Side-chain requirements of a minibinder for a Bradyrhizobium IclR family regulator

The target is an IclR family transcriptional regulator from Bradyrhizobium, and the sequence used here may represent a single domain of it.

Target sequence: NQVPELALARPRPSRLLIAANPSLQRASAEIGDTLFLTVRTGNDTLCVDRRIGVYPIQVLSIEIGARRPLGVSSAGVAILAAMPAQDARKIVTANEKRFEAYQTDVAAVISHVTTARRRGYNMREIGLVQGTKSISTWIKTPDGQPAAAITVSAVRTRLGPRREQEVAEILLREARIIEQAIRG

Starting design, a 70-residue minibinder: NDDDDEDERYRVPRLAERLLREFRAKRRASGGSILEERRPVTVNGKRYLLIFRAQPDGGSVVFIIPLDPQ

Predicted structure:
Amino acid sequence: NQVPELALARPRPSRLLIAANPSLQRASAEIGDTLFLTVRTGNDTLCVDRRIGVYPIQVLSIEIGARRPLGVSSAGVAILAAMPAQDARKIVTANEKRFEAYQTDVAAVISHVTTARRRGYNMREIGLVQGTKSISTWIKTPDGQPAAAITVSAVRTRLGPRREQEVAEILLREARIIEQAIRG
Amino acid sequence: NDDDDEDERYRVPRLAERLLREFRAKRRASGGSILEERRPVTVNGKRYLLIFRAQPDGGSVVFIIPLDPQ
Repeated sequence: NQVPELALARPRPSRLLIAANPSLQRASAEIGDTLFLTVRTGNDTLCVDRRIGVYPIQVLSIEIGARRPLGVSSAGVAILAAMPAQDARKIVTANEKRFEAYQTDVAAVISHVTTARRRGYNMREIGLVQGTKSISTWIKTPDGQPAAAITVSAVRTRLGPRREQEVAEILLREARIIEQAIRG
Repeated sequence: NDDDDEDERYRVPRLAERLLREFRAKRRASGGSILEERRPVTVNGKRYLLIFRAQPDGGSVVFIIPLDPQ
């Protein structure tokens, strides 16, 4: 009668969305820029939620339902950073041929993953929309797997070094709250 | 000063900001009757949709939406 505990090893999107909703509301209100909630699916990311902030310029780089190879987006790099380096390298190698379309390569992705792992979050100076930045951190399921990421995208002039740190701290705080909420 | 900044990384945000100011001016001139404007634009060979929208609080927002793979 413990079958539900196995089902929690990789929470379904609806459980994640429920757990994340208060955090997304707080972070959206506090930050003011577009937030994204992204899940891992195989060697890809999938955007499952998006929250529009109040700042008058909003970057909608990814739609709900959009998929990207792990490694090409800020969210995907964060997810890779939260897994053992060996596992991340296997995924990055498997996606190598898909990187050219996003003007990146294996070496660049591994470099970003390494920095994000050390820092606790990923930041991309050039986002998916030219002239933007994205900041992401990972969300782990109870089994320790990095199943999701929370991301902010904004025009780069809003994310100077101090604001980058403030936003990263907010995302890290909320990611930990979401992880606890998934547990129940 | 800002007219001499030819850094292409900033062209889309700058265009969006300039056009947002124009949208706000149009709304004021129309007594607030204009609620939305959609502008497809091409910047450095990449296509974007800019959506300008009135907000309930009286403000205005622009959404920057890429139309090509980035």

The site centers on a target strand, I57 to V59, and the flanking loop residues P56 and L60. The binder's third strand pairs with this segment through the backbones of V62 and I64, while its first helix lies against target P56, I57, G131 and V155. Further contacts reach the target loop around L128 and V129 and the helical residues R156 and T157.

All structures here are modeled, and the effects on binding are estimates that no experiment has tested. Each mutant is made from, and compared with, the working design, meaning the best design up to that point.

1. L20F, in the binder's first helix, is predicted to impair binding. Leucine and phenylalanine both rest against target P56, so the larger ring finds no new partner. The contacts alone do not explain the decline, and leucine stays.

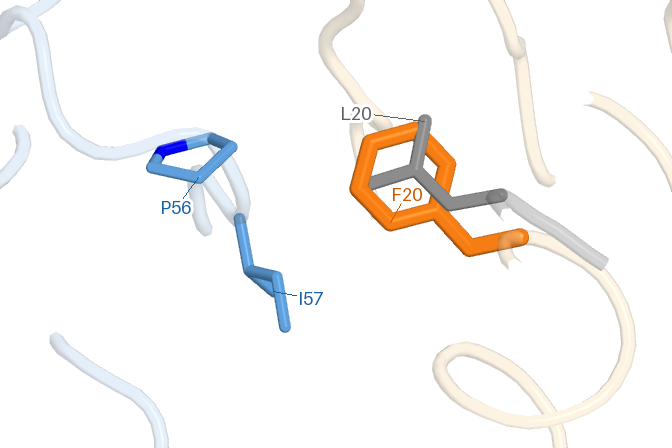
L20F beside target P56 and I57, with the old side chain in gray, the new one in orange and target residues in blue. Dashes in these pictures mark polar contacts in a single prediction; a bond that most other predictions lack is treated as absent in the text.

2. V62G, in the third strand, underperforms in silico. Glycine preserves the backbone hydrogen bonds to target P56 and Q58, but the valine's packing against target I57 disappears, as does that of binder E17. Strand pairing probably benefits from a side chain that covers I57, and glycine may also loosen the strand.

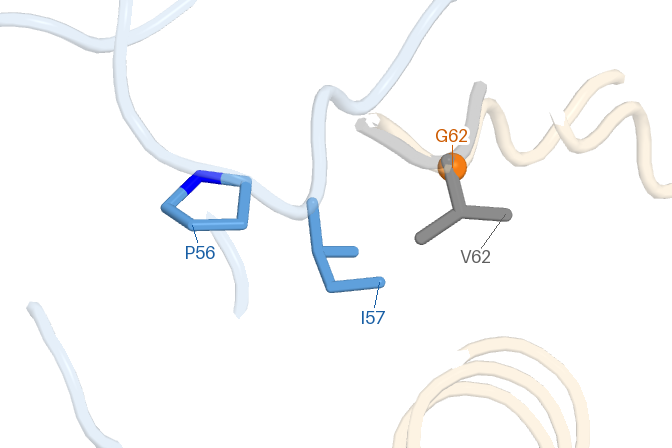
V62G with target P56 and I57.

3. L20P/Q70V is a far poorer predicted binder. In the working design, L20 touches target P56 and the terminal Q70 touches target L128, but the mutant cannot be placed reliably, so its contacts are unknown. Proline lacks the amide hydrogen needed within a helix and is a plausible cause, although the two mutations are not separated.

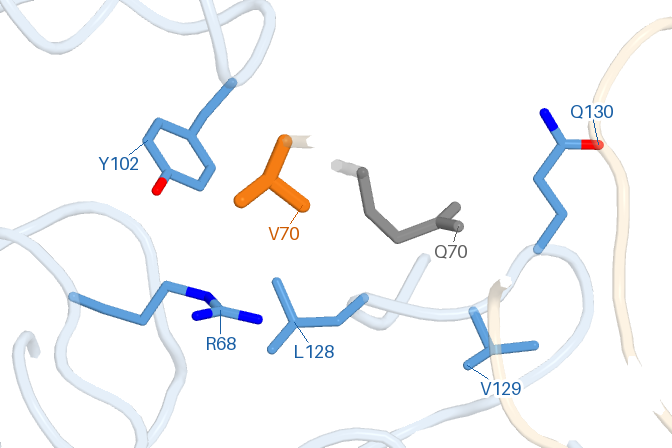
Q70V, with the mutant laid onto the earlier design's pose, near target R68, Y102, L128, V129 and Q130.

4. V62L leaves predicted binding about the same. Leucine retains both the strand pairing and the contact with target I57. Binder A16 and L20 now reach I57 and P13 reaches target T157, while E17 loses I57 and Q70 loses target L128. These shifts may offset one another, and the mutation is not carried forward.

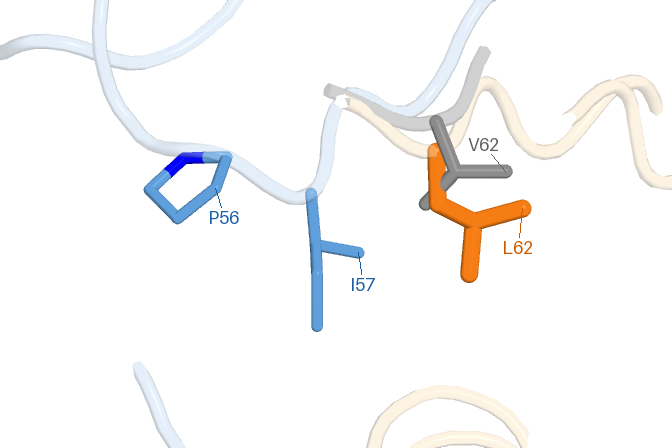
V62L next to target P56 and I57.

5. E8Q, in the loop before the first helix, makes no appreciable difference in silico. Either side chain only grazes target Q130, which suggests that the charge here matters little to the interface. The starting sequence remains the working design.

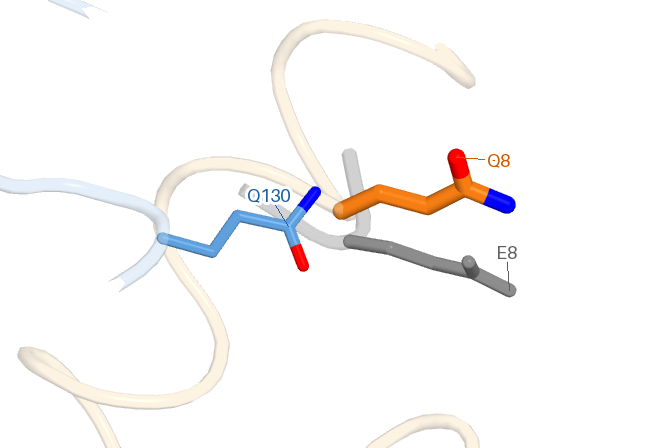
E8Q and target Q130.

6. Y10D, in the same loop, is predicted to improve binding greatly. Tyrosine hydrogen-bonds to target R156 and lies against both R156 and T157. Aspartate gives up T157 but forms a salt bridge with R156. A negative charge probably suits this spot especially well because binder R9 places a second positive charge close to that arginine. Y10D enters the working design.

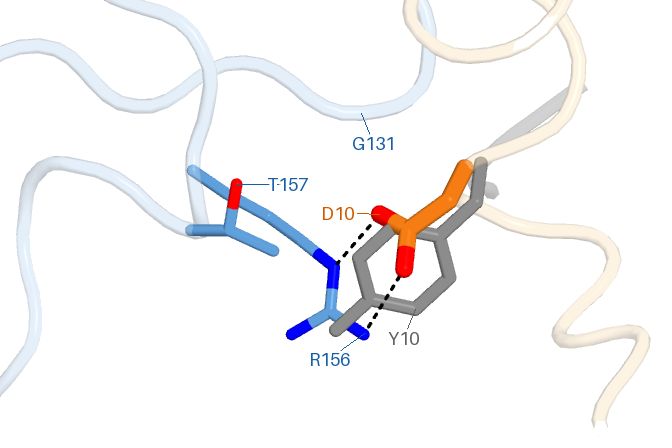
Y10D among target G131, R156 and T157.

7. V62L, now on the Y10D background, underperforms in silico. Leucine again keeps the strand pairing and the contact with target I57, where binder A16 replaces E17 as a neighbor. Binder R9 gains packing against target R156 but loses its backbone hydrogen bond to G131, and binder N44 loses a hydrogen bond to target Q130. These remote losses may explain why a previously neutral mutation now carries a cost. Valine is retained.

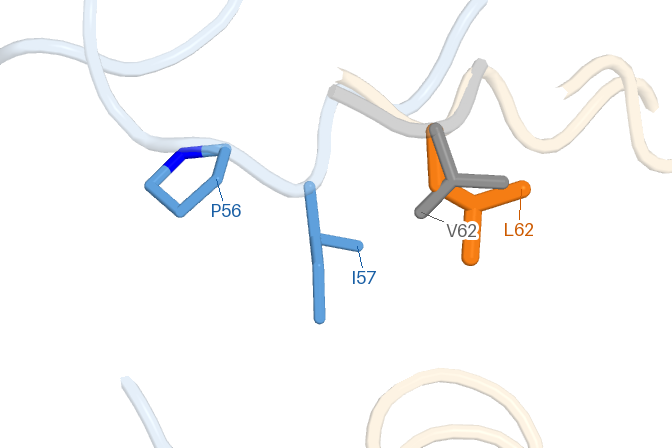
V62L shown with target P56 and I57.

8. P13A, in the first helix, performs about as well as the working design in silico. Proline sits against target G131 and V155, whereas alanine meets target R50 and I52 in a different binder pose. The tie therefore says little about whether alanine could fill the original niche, and the mutation is not adopted.

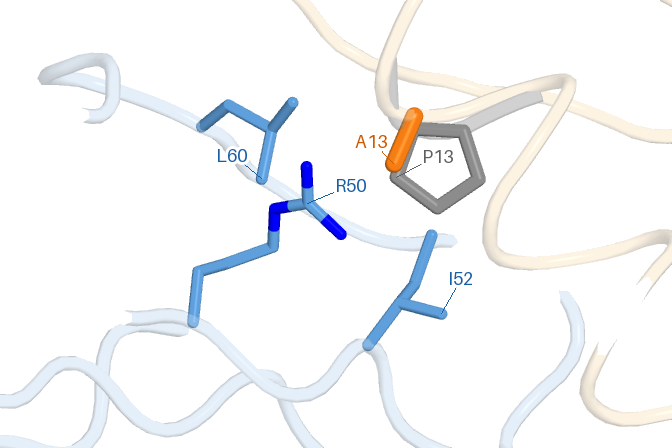
P13A, with the old binder laid onto the new pose, near target R50, I52 and L60.

9. P69V, in the C-terminal loop, yields a better predicted binder. Proline has no stable target contact, while valine lies against target L128, which binder Q70 no longer touches. Binder K46 also gains a hydrogen bond to the backbone of target G127. A nonpolar side chain plausibly covers the leucine better than glutamine does, and P69V is carried forward.

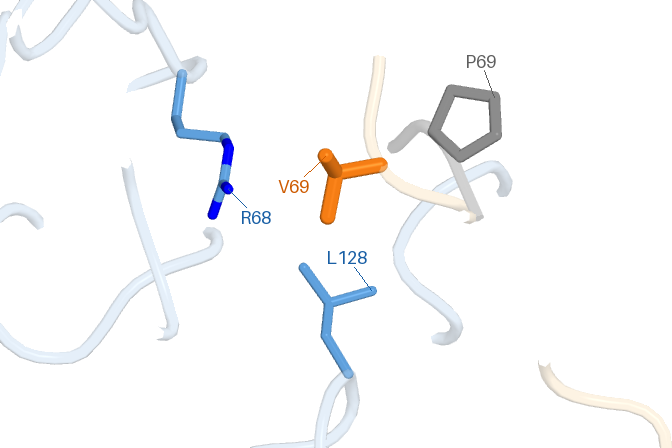
P69V with target R68 and L128.

10. E6L/Q55R outperforms the working design in silico. Loop position 6 has no lasting target contact before or after. In the second strand, Q55 likewise has none, but arginine hydrogen-bonds to the backbone of target G53, V54 and Y55 and leans on V54. Binder K46 and V61 gain contacts with target Q130 and Q58, respectively. Arginine's long reach and branched donor group suit a loop's carbonyls, making it the likelier contributor, though neither mutation is tested alone. Both are kept.

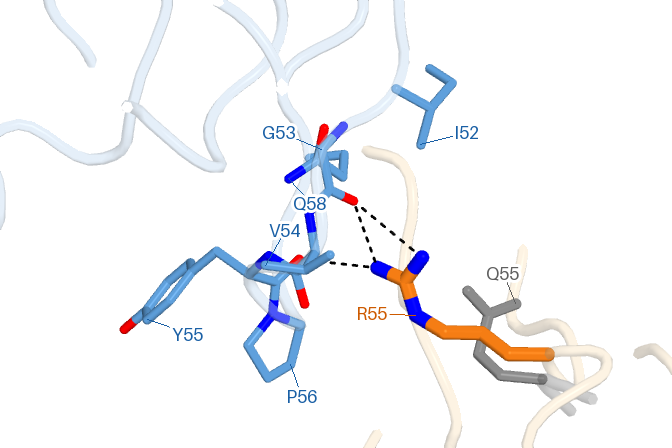
Q55R alongside target I52, G53, V54, Y55, P56 and Q58.

11. L20P/N44G is predicted to impair binding severely. Position 20 loses its contact with target P56, and loop position 44 its hydrogen bond to target Q130. The packing just gained by binder K46 and V61 also disappears, although A16 reaches target I57. Both mutants containing L20P thus fare very poorly, consistent with a disrupted helix, but each carries a second mutation that could contribute.

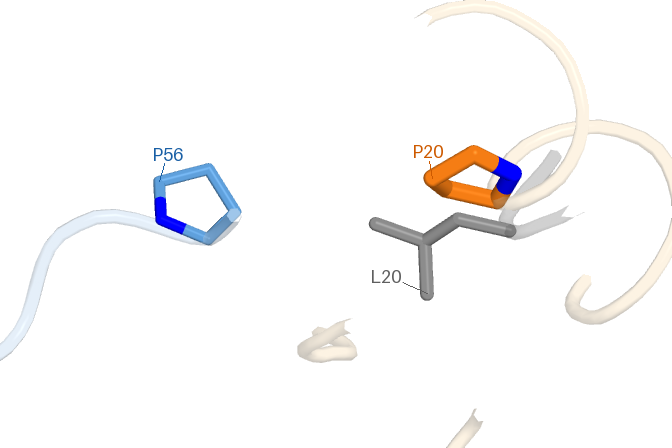
L20P beside target P56.

12. With V69Y, predicted binding is essentially unchanged. Valine by now touches both Y102 and L128 of the target. Tyrosine keeps these contacts and adds a hydrogen bond from its backbone to target R68, while binder K46 loses its packing against target Q130. The position appears to tolerate a ring without profiting from it, so valine stays.

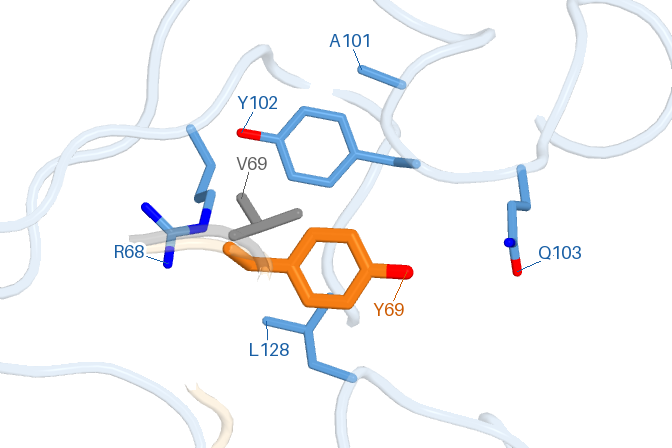
V69Y among target R68, A101, Y102, Q103 and L128.

13. P66L, in the third strand, is a poorer predicted binder. Proline nestles against target S61, L128 and V129, whereas leucine keeps only L128, and binder K46 again parts from target Q130. The compact ring seems to fit between these target loops better than a longer, flexible side chain.

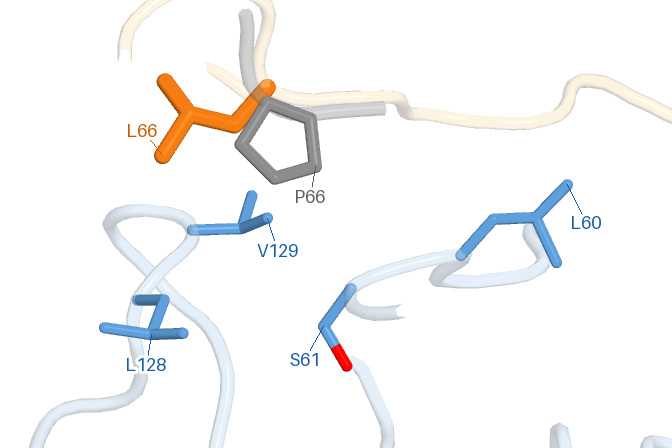
P66L with target L60, S61, L128 and V129.

14. D10S/Y48S underperforms in silico. S10 merely brushes target G131 and R156, and the salt bridge is gone. In the second strand, Y48 packs against target V129 and hydrogen-bonds to the backbone of Q130, while S48 scarcely reaches V129. Either loss could account for the result, and their shares cannot be separated.

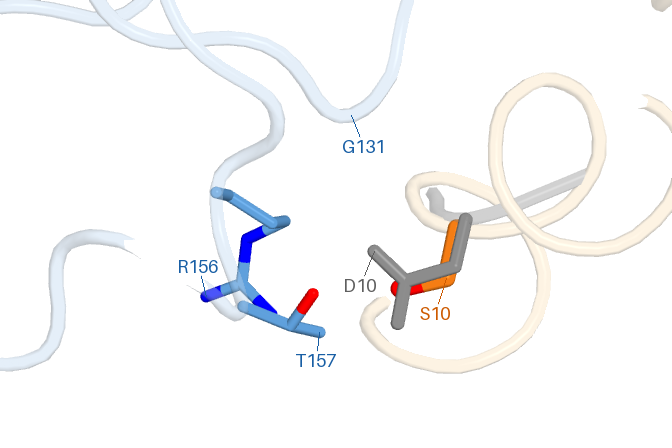
D10S near target G131, R156 and T157.

15. P66Y is predicted to impair binding. Tyrosine holds on to target L128 and V129 but loses S61, and binder K46 and Y48 lose their interactions with target Q130. Both replacements of P66 forfeit the S61 contact and disturb K46, suggesting that proline's shape or backbone restraint matters more here than added bulk.

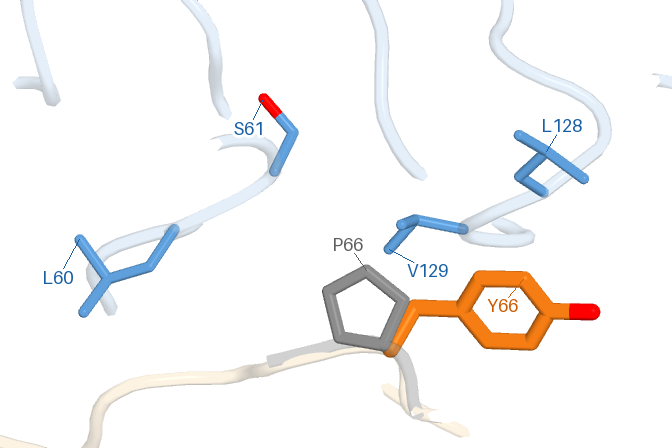
P66Y beside target L60, S61, L128 and V129.

16. P13E/R55K underperforms by a wide margin in silico. Glutamate keeps target V155 and trades G131 for packing and a hydrogen bond with T157. Lysine preserves the charge at position 55 but loses the hydrogen bonds to the target backbone and hardly touches V54. Binder R9 also loses a salt bridge to target E125, and L20 and Y48 lose their packing against target P56 and V129. Charge alone does not reproduce arginine's contacts, but the decline cannot be assigned to either mutation.

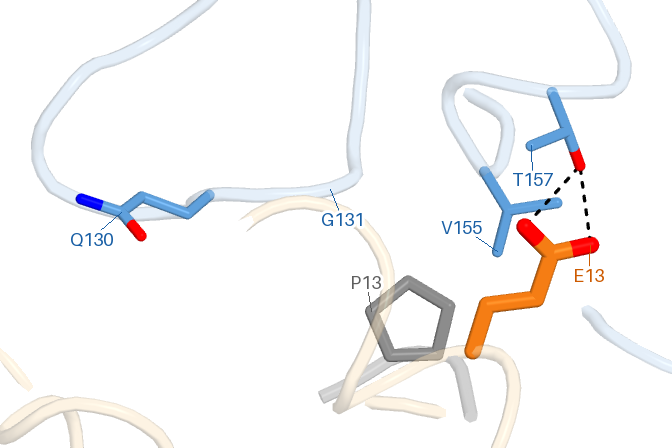
P13E with target Q130, G131, V155 and T157.

The best design overall is mutant 10, which carries E6L/Y10D/Q55R/P69V. It is a far better predicted binder than the starting design, and its interface is modeled with confidence.

Final sequence: NDDDDLDERDRVPRLAERLLREFRAKRRASGGSILEERRPVTVNGKRYLLIFRARPDGGSVVFIIPLDVQ

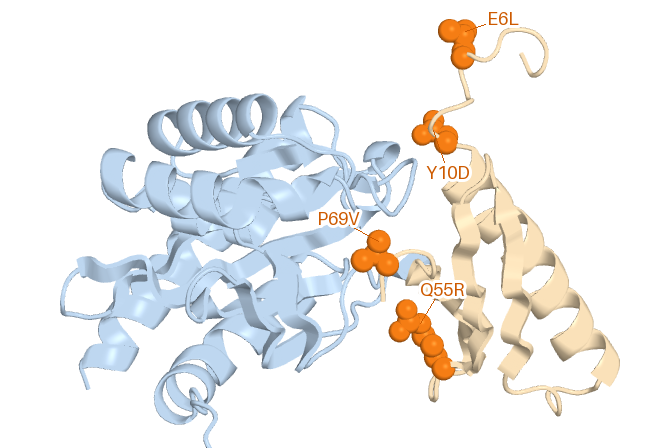
The whole final complex, with the target in pale blue, the binder in pale orange and side chains that differ from the start as orange spheres.

Against this target, the predictions favor a binder strand that pairs with target P56, Q58 and L60 through positions 62 and 64, with nonpolar side chains from 61 to 66. Valine is the most dependable residue tried at 62, as is proline at 66. In the first helix, leucine at 20 covers target P56, and proline at 13 lies against target G131 and V155.

Around this core, the clearest predicted gain comes from aspartate at binder position 10, opposite target R156. The models also favor valine or tyrosine at 69 against target L128 and Y102. Evidence from paired mutations supports arginine at 55 for the target backbone from G53 to Y55, and N44 and Y48 as hydrogen-bonding partners for target Q130. The predictions argue against glycine at 62, leucine there once D10 is present, phenylalanine at 20 and bulky residues at 66. Proline at 20, and replacements that strip the polar contacts from positions 10, 44, 48 and 55, are probably also best avoided.